# Fitting an antibody to a charged helical surface

A helical surface that sets acidic and basic side chains among small nonpolar patches poses a chemical problem: a binder must replace the water around those charges without bringing like charges together. The target here is a Coat F domain-containing protein from Desulfitobacteriaceae, and the binder is an antibody Fv. All structures and effects on binding come from a prediction model, not from measurement.

Target sequence: MTVQADLEKAVAAAQSALGTYETFSASTLDDSAKQMFKEMSSDMERHVALLRGRLAYVTQNNSMNKSLS

Starting design: VH: EVQLEESGGGLVTPGGSLRLSCAASGYTDKNSYASWVRQTPEKRLEWVAFIKTRSNVKSYPDTVKGRFTISRDDAKNTLYLQMSSLQSEDTAMYYCTRGQTWQLEYWGRGTTLTVSS VL: QAVVTQESALTTSPGETVTLTCRSSTGAVTDRNFPNWVQEKPDHLFTGLIGAMNNRFAGVPVRFSGSLIGGKAALTITGAQTEDEAIYFCALRYGDHLVFGGGTKLTVL

Structure prediction before any mutation:
């Protein structure tokens, strides 16, 4: 299991959670619960951005440093 | 290479309507944040709409809410801004943008909207 | 309601390091504000430089970097070039809204 593969799975998981919380935020009528889901979806947006930034770094470094044995 | 090209700007009288288009090439991320940003004659940048393309969540500032609608046609990779009840304060250069999660990575060259009598 | 404030103008020289800042009226800027830096050159040529505080976009020279300094978002140009003369806007996210600063005119003499 590579760091790249782990990051790809983490991005997918964070995006799935983001979609779930956005859906719940839209459908929930209780104002405090609606706000909770908006905040949770915002947290997942931050996670996606961090993970994708790290994935881009790892992918670029793997491409530039191709030492295979 | 990613390229964004806006079109549909022009001269409109107050109260009128206009639809802006933004064709994208080379950008295919299904999880993008797409937006319209305008630069006023005073050189201020103002965000006027965004859409999260994965979930179809849309948002607008109060200054345009109810008058502007962002939409897209994924088959054509095109973003739209439908504007109605246009006022002189809407006069600006309108840019479309695309990027991931709240990131304004790619910008078009802009299209001019003038609202005057 | 949030106001985003930038220096109106800064002057630097080729080879110097310059830092532009972006302040929020609501408090300290964090990565939850997803700070963006955008460059405007004549005529109305806008280019994204940095997103999500420190993510440098593809093709942007490595001399551009983003960070948080003292509760503000910061764009640092390490070894400024004459072609870096431009107007630099920051944008901060608040909830489902974006707010732009007024822009900083950077002069490189």
């Amino acid at each position: 299991m590579t760091v790249q593969a782990d990051l790809e799975k983490a991005v997918a998981a964070a995006q799935s959670a983001l979609g779930t919380y956005e859906t719940f935020s839209a459908s929930t009528l209780d104002d405090s619960a609606k706000q909770m889901f908006k905040e949770m979806s915002s947290d997942m947006e931050r996670h996606v951005a961090l993970l994708r930034g790290r994935l881009a770094y790892v992918t670029q470094n793997n491409s530039m440093n191709k030492s295979l044995s | 290479e990613v390229q964004l090209e806006e079109s549909g700007g022009g001269l409109v009288t107050p109260g009128g309507s206009l639809r802006l288009s933004c064709a994208a090439s080379g950008y295919t991320d299904k999880n993008s944040y797409a937006s319209w940003v305008r630069q006023t004659p005073e050189k201020r940048l103002e965000w006027v709409a965004f859409i999260k393309t994965r979930s179809n969540v849309k948002s607008y500032p109060d200054t345009v809410k109810g008058r502007f609608t962002i939409s897209r046609d994924d088959a054509k990779n095109t973003l739209y801004l439908q504007m109605s009840s246009l006022q002189s304060e809407d006069t600006a250069m309108y840019y479309c943008t695309r990027g991931q999660t709240w990131q304004l990575e790619y910008w078009g060259r802009g299209t001019t909207l003038t609202v005057s009598s | 309601q949030a106001v985003v404030t930038q220096e109106s103008a800064l002057t630097t020289s080729p080879g110097e390091t310059v830092t532009l800042t972006c302040r929020s009226s609501t408090g300290a800027v964090t990565d939850r504000n997803f700070p963006n830096w955008v460059q405007e050159k004549p005529d109305h040529l806008f280019t994204g430089l940095i997103g999500a505080m420190n993510n440098r976009f593809a093709g942007v020279p490595v001399r551009f970097s983003g960070s948080l300094i003292g509760g503000k978002a910061a764009l640092t140009i390490t070894g400024a070039q004459t072609e870096d003369e431009a107007i630099y806007f920051c944008a901060l996210r608040y909830g489902d809204h974006l707010v732009f600063g007024g822009g900083t005119k950077l002069t490189v003499l």

HC and LC mark the binder's heavy and light chains, and unmarked residues belong to the target. Numbering is sequential along each chain. Each trial modifies the running best, initially the starting design.

## Trial 1

Is HC Tyr33Gly, in CDR-H1, predicted to be a neutral change? No, it is detrimental. The tyrosine hydrogen-bonds to Glu45 and packs against it, whereas glycine has no side chain to offer. HC Thr101 picks up a hydrogen bond to Glu45, apparently too little compensation when HC Asn31 also loses Gln15.

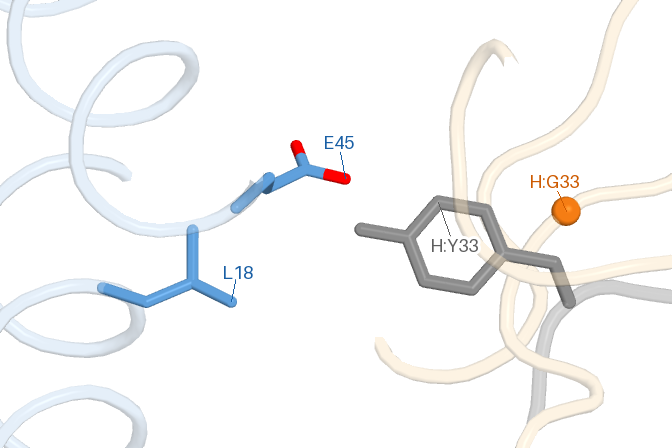
HC Tyr33Gly near target Leu18 and Glu45, with the old side chain gray, the new one orange and target residues blue. Each close-up shows one of several predicted models, with close polar atoms joined by dashes; the text follows the consensus of the predictions, so the two can differ.

## Trial 2

How does LC Asp31Arg, in CDR-L1, affect the modelled bound state? It is greatly destabilised. The aspartate rests against Arg46, but the variant cannot be placed reliably. A longer side chain may fit poorly here, particularly one sharing the charge of Arg46.

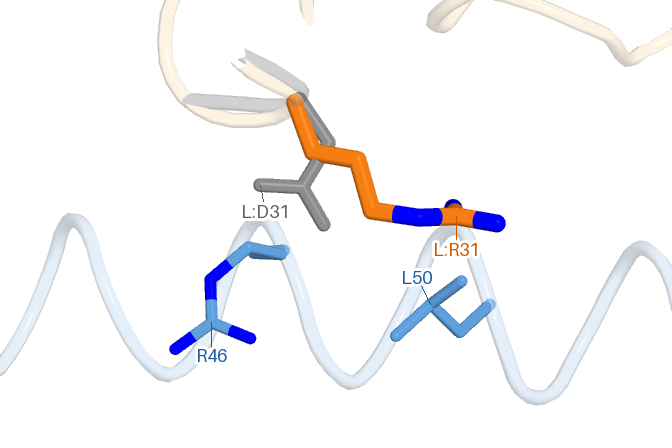
LC Asp31Arg, laid onto the earlier pose, near target Arg46 and Leu50.

## Trial 3

Does HC Ser55Asn/LC Asp31Glu sacrifice predicted binding strength? Yes, a great deal. The CDR-H2 serine hydrogen-bonds to Glu22 and the aspartate meets Arg46, but the variant has no dependable pose. Glutamate keeps the charge while adding length, so size may matter, though either replacement could be responsible.

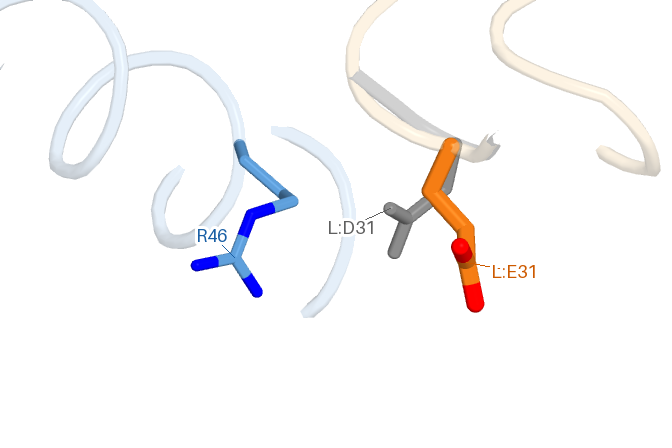
LC Asp31Glu, laid onto the earlier pose, near target Arg46.

## Trial 4

Does HC Tyr33His/Trp102Ile improve or worsen predicted binding? Neither; it looks neutral. Both original rings pack against Glu45 and hydrogen-bond to it. Histidine only grazes Glu22 and Glu45, and the CDR-H3 isoleucine makes no lasting contact. New packing elsewhere, on Gly19, Glu22 and Val48, may offset the losses.

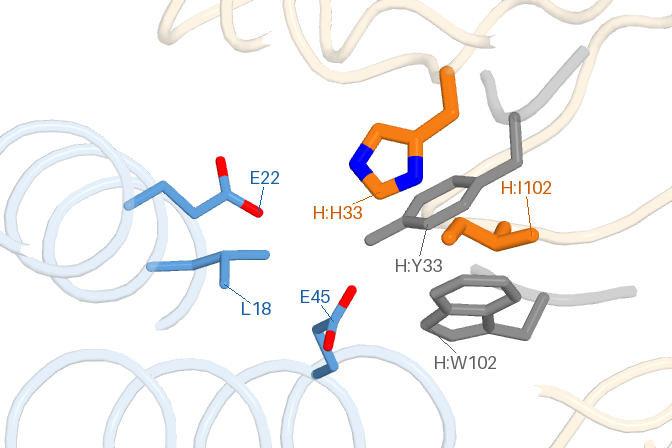
HC Tyr33His/Trp102Ile near target Leu18, Glu22 and Glu45.

## Trial 5

Would HC Asn31Tyr/Val57Ile be expected to bind any differently from the running best? Yes, more weakly. The CDR-H2 isoleucine packs on Glu22, which valine only brushes, but the CDR-H1 tyrosine gives up asparagine's hydrogen bond to Gln15. HC Asp29 also loses its salt bridge to Arg52 and HC Tyr33 its hold on Glu45, suggesting a disturbed loop.

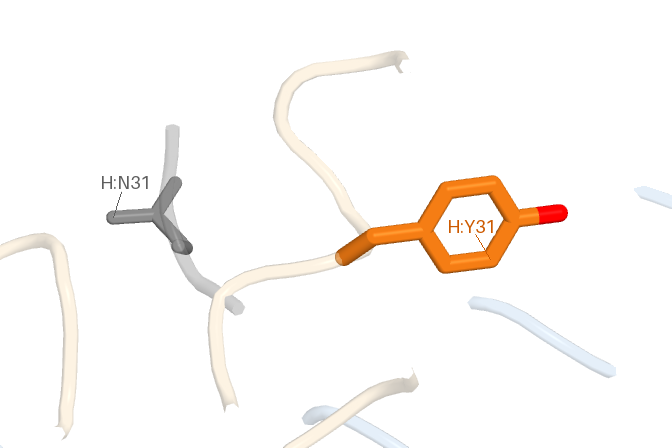
HC Asn31Tyr, with the old binder laid onto the new pose and no target residue close enough to draw.

## Trial 6

Is HC Asn31His/Gln100Val a stronger or weaker binder in the model? Neither; it is about equivalent. Histidine loses Gln15, while the CDR-H3 valine keeps glutamine's packing on Arg52 without its hydrogen bond. HC Lys30 now packs on Arg52 and HC Thr101 on Val48, perhaps making up for the lost polar contacts.

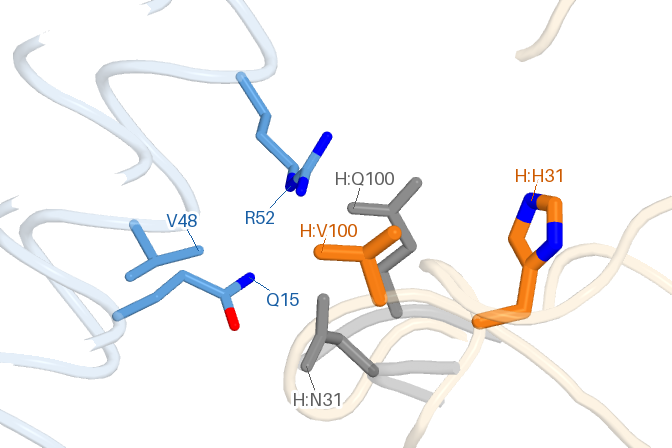
HC Asn31His/Gln100Val near target Gln15, Val48 and Arg52.

## Trial 7

Is HC Val57Ile/LC Gly95Asn neutral for predicted binding? No, it is beneficial. Isoleucine's extra carbon again reaches Glu22, while LC position 95, in CDR-L3, has no steady contact before or after. The added packing may help, but the same isoleucine appears in the weaker variant of trial 5, so it cannot take sole credit. Both replacements enter the running best.

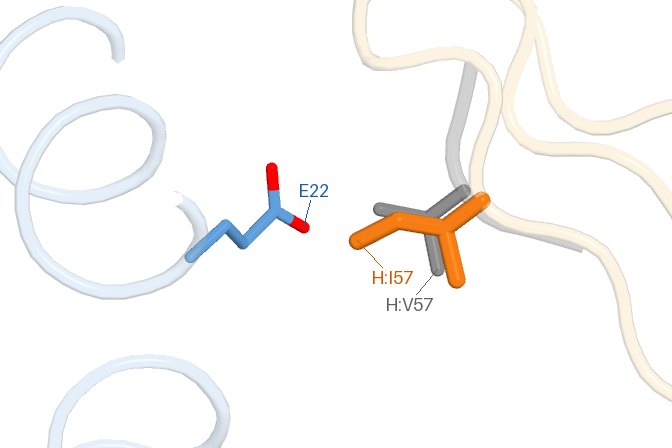
HC Val57Ile beside target Glu22.

## Trial 8

What does HC Gln103Glu/LC Leu98Trp do to the computed bound state? It stabilises it. The CDR-H3 glutamine only skims Ala49, whereas glutamate packs on Arg52 and forms a salt bridge with it. Neither residue at LC position 98 holds the target, although LC Met53 gains packing on Ala49 and Leu50. Charge pairing is a plausible cause, but is not isolated. Both replacements are carried forward.

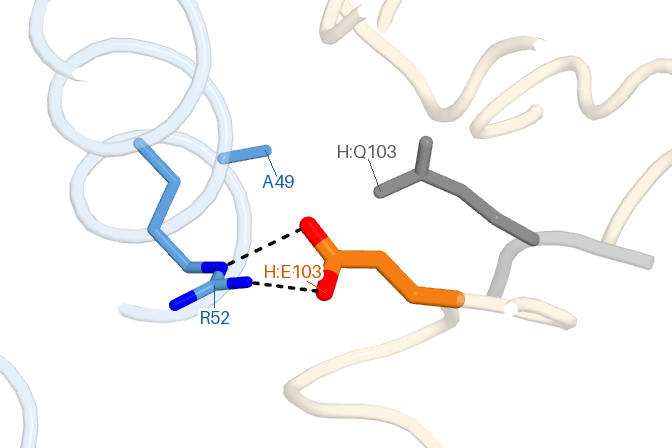
HC Gln103Glu near target Ala49 and Arg52.

## Trial 9

Does LC Arg32Tyr, in CDR-L1, cost any predicted strength? No, strength improves. Arginine forms a salt bridge with Asp43 but lies against the like-charged Arg46. Tyrosine hydrogen-bonds to Asp43 and packs on Ser42, Asp43 and Arg46, so it probably satisfies the acid while relieving repulsion. LC Asn55 also gains a hydrogen bond to the Ala49 backbone. This becomes the running best.

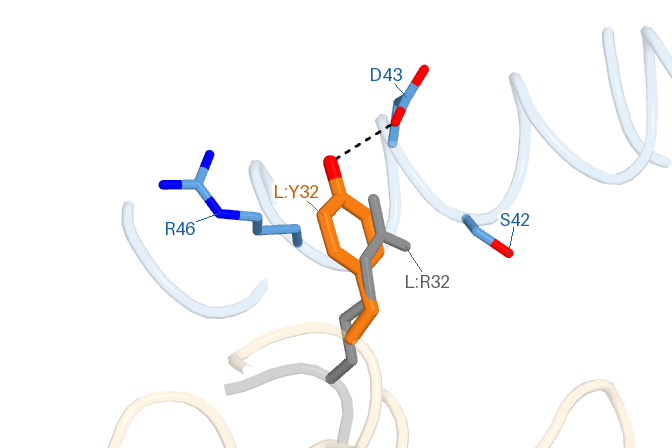
LC Arg32Tyr against target Ser42, Asp43 and Arg46.

## Trial 10

Does HC Thr101Ala/LC Phe34Leu make modelled binding better or worse? Worse. The CDR-H3 threonine packs on Glu45, while alanine meets Val48 instead. The CDR-L1 phenylalanine covers Glu45 and Arg46, which leucine scarcely reaches. Both smaller side chains leave Glu45 less enclosed, a likely cost.

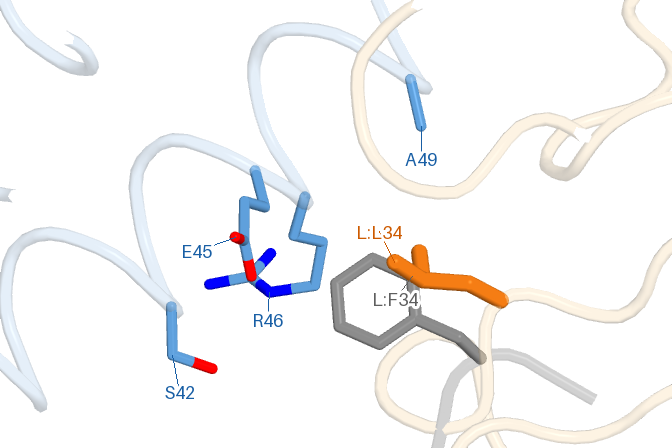
LC Phe34Leu near target Ser42, Glu45, Arg46 and Ala49.

## Trial 11

Would HC Thr101His/LC Asn55Val change how the binder is predicted to hold the target? Yes, it binds far more weakly. Histidine retains Glu45 and adds Leu18, while the CDR-L2 valine trades the Ala49 backbone hydrogen bond for packing on Gly53. HC Tyr33, LC Tyr32 and LC Phe34 each lose packing, so the larger residue may be displacing its neighbours.

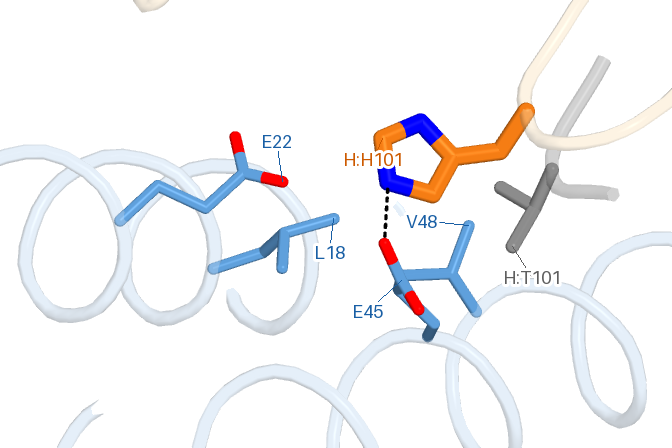
HC Thr101His among target Leu18, Glu22, Glu45 and Val48.

## Trial 12

Is HC Ile57Asp/Thr101Lys predicted to be stronger or weaker than the running best? Much weaker. The original residues pack on Glu22 and Glu45 respectively, and the variant finds no trustworthy pose. Aspartate could repel Glu22, and lysine may be too long for threonine's place despite its complementary charge.

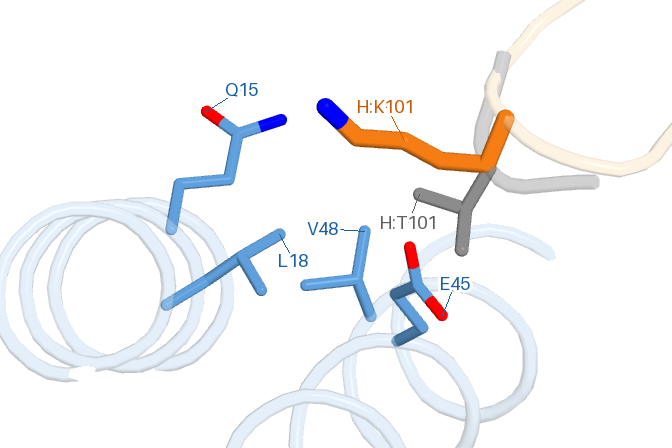
HC Thr101Lys with target Gln15, Leu18, Glu45 and Val48.

## Trial 13

Is HC Trp102His/LC Met53Tyr neutral in the prediction? No, it is highly detrimental. Histidine preserves both of tryptophan's interactions with Glu45. The flexible CDR-L2 methionine spans Arg46, Ala49 and Leu50, but the stiffer tyrosine reaches only Leu50, and the hydrogen bonds to Ala49 and Ser42 disappear. This points toward the tyrosine without proving it responsible.

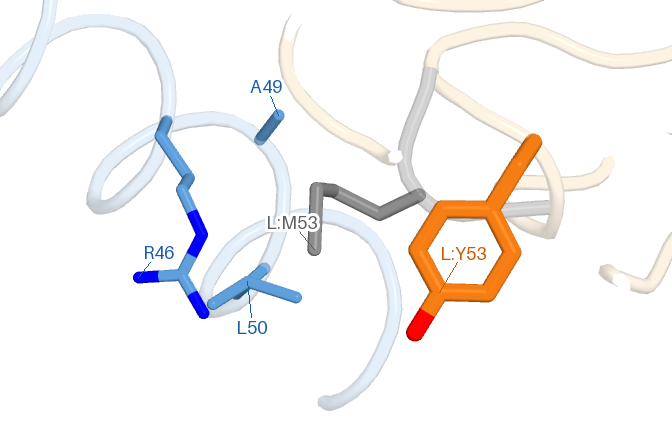
LC Met53Tyr near target Arg46, Ala49 and Leu50.

## Trial 14

How does the modelled complex respond to HC Ile57Val/LC Asp31Gly? It is destabilised. Valine falls short of Glu22, and glycine hardly meets Arg46, where aspartate packs. The rest of the interface neither gains nor loses, so one or both of these losses probably explain the result.

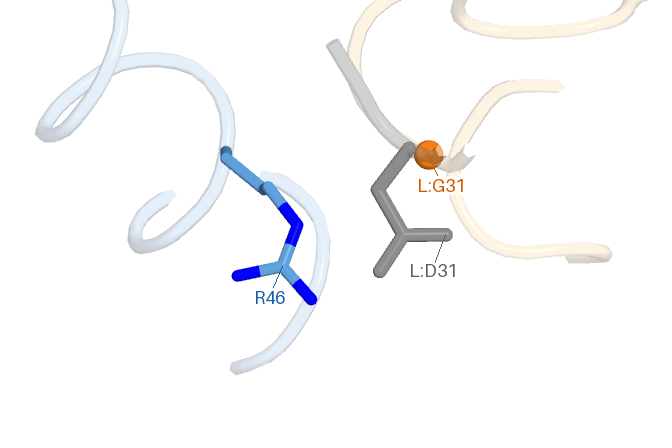
LC Asp31Gly beside target Arg46.

## Trial 15

Does HC Ser55Asn/Ile57Phe give up predicted strength? No, strength is about preserved. Asparagine keeps serine's hydrogen bond to Glu22, while phenylalanine loses isoleucine's packing there, which therefore seems dispensable. Tolerance of asparagine here also shifts suspicion in trial 3 toward LC Asp31Glu.

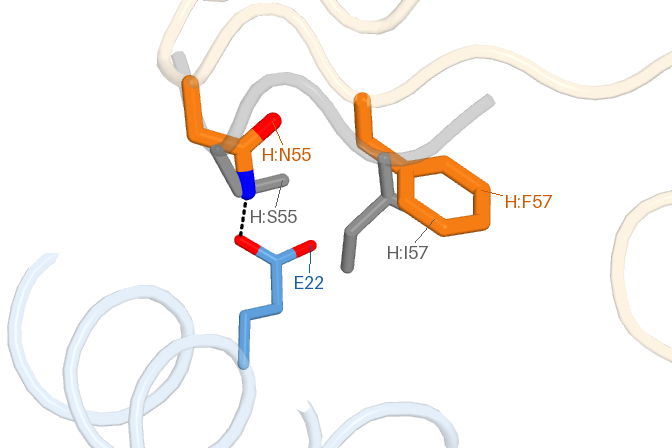
HC Ser55Asn/Ile57Phe near target Glu22.

## Trial 16

Does LC Tyr32Phe/Phe34Leu help or harm computed binding? It harms it. Without the hydroxyl, LC position 32 keeps Arg46 but loses Ser42 and Asp43. Leucine again fails to cover Glu45 and Arg46 as the ring does. Both losses may count, since neither replacement is tested alone.

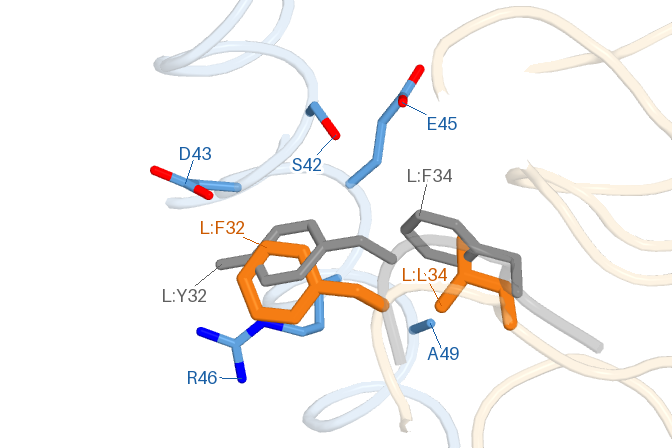
LC Tyr32Phe/Phe34Leu near target Ser42, Asp43, Glu45, Arg46 and Ala49.

## Trial 17

Should we expect LC Phe34Ile/Asn55Arg to bind differently from the running best? Yes, more weakly. Isoleucine packs on Ala49 in place of Glu45 and Arg46. Arginine exchanges the backbone hydrogen bond for packing on Arg52, Gly53 and Ala56, bringing positive charges together. Repulsion and the missing ring may both contribute.

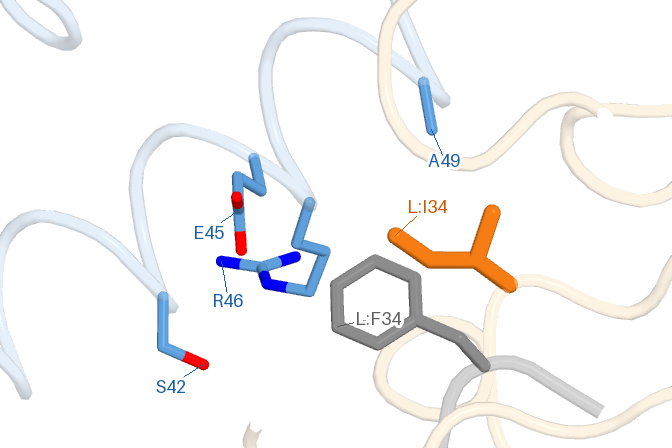
LC Phe34Ile near target Ser42, Glu45, Arg46 and Ala49.

## Trial 18

Which better describes HC Ser55Gly/Gln100Tyr in the model, stronger or weaker? Neither; it binds about equally. Glycine drops the hydrogen bond to Glu22, while tyrosine extends glutamine's packing on Arg52 to Gln15 and Val48. The changes may cancel, or both positions may simply be tolerant.

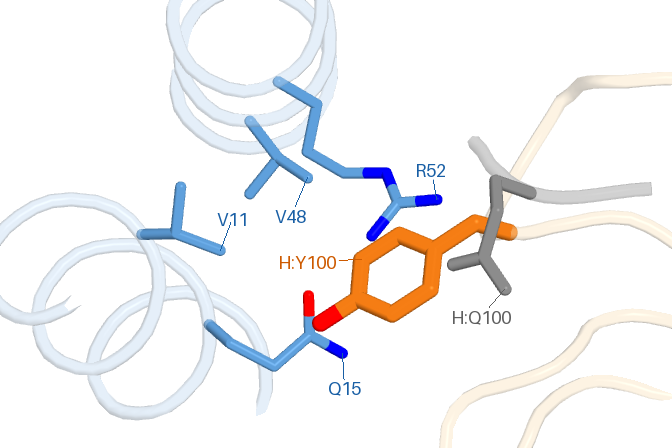
HC Gln100Tyr near target Val11, Gln15, Val48 and Arg52.

## What the predictions favor

The best design overall comes from trial 9 and carries HC Val57Ile/Gln103Glu and LC Arg32Tyr/Gly95Asn/Leu98Trp. Its predicted binding is far better than that of the start, with moderate confidence in the interface.

Final design: VH: EVQLEESGGGLVTPGGSLRLSCAASGYTDKNSYASWVRQTPEKRLEWVAFIKTRSNIKSYPDTVKGRFTISRDDAKNTLYLQMSSLQSEDTAMYYCTRGQTWELEYWGRGTTLTVSS VL: QAVVTQESALTTSPGETVTLTCRSSTGAVTDYNFPNWVQEKPDHLFTGLIGAMNNRFAGVPVRFSGSLIGGKAALTITGAQTEDEAIYFCALRYNDHWVFGGGTKLTVL

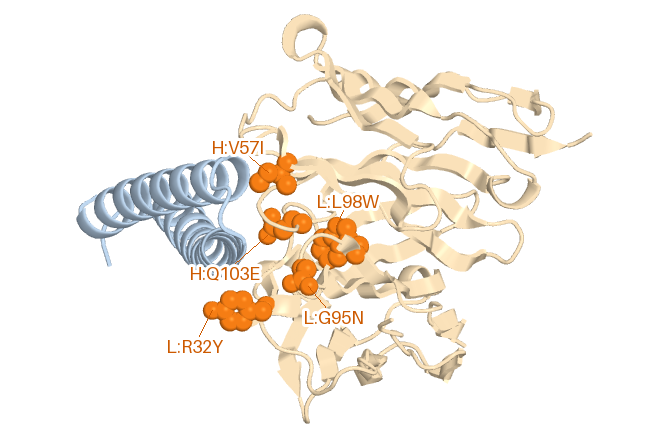
The final complex, with the target pale blue, the binder pale orange and side chains that differ from the start as orange spheres.

The predictions favor enclosing Glu45 with hydrogen-bonding rings at HC Tyr33 and Trp102, a compact HC Thr101, and salt bridges from HC Lys52 and LC Arg93. The rings can be exchanged together at little cost, but glycine at HC position 33 is unfavorable.

Around Asp43 and Arg46, they favor a neutral, hydrogen-bonding ring at LC Tyr32, the only gain traced to a single replacement. Beside it, they prefer a short acid at LC Asp31 and an aromatic at LC Phe34. Paired trials also support flexible LC Met53 over Ala49 and Leu50, and LC Asn55 as a partner for the Ala49 backbone.

HC positions 55 and 57, near Glu22, and 100, near Arg52, accept more variety. HC Glu103 complements Arg52, although its salt bridge is not a steady feature of the final model.

The changes to avoid are like charges beside Arg46, Arg52 or Glu22, longer side chains at LC position 31 or HC position 101, and aliphatic replacements for LC Phe34. Most of these cautions rest on paired replacements and remain inferences.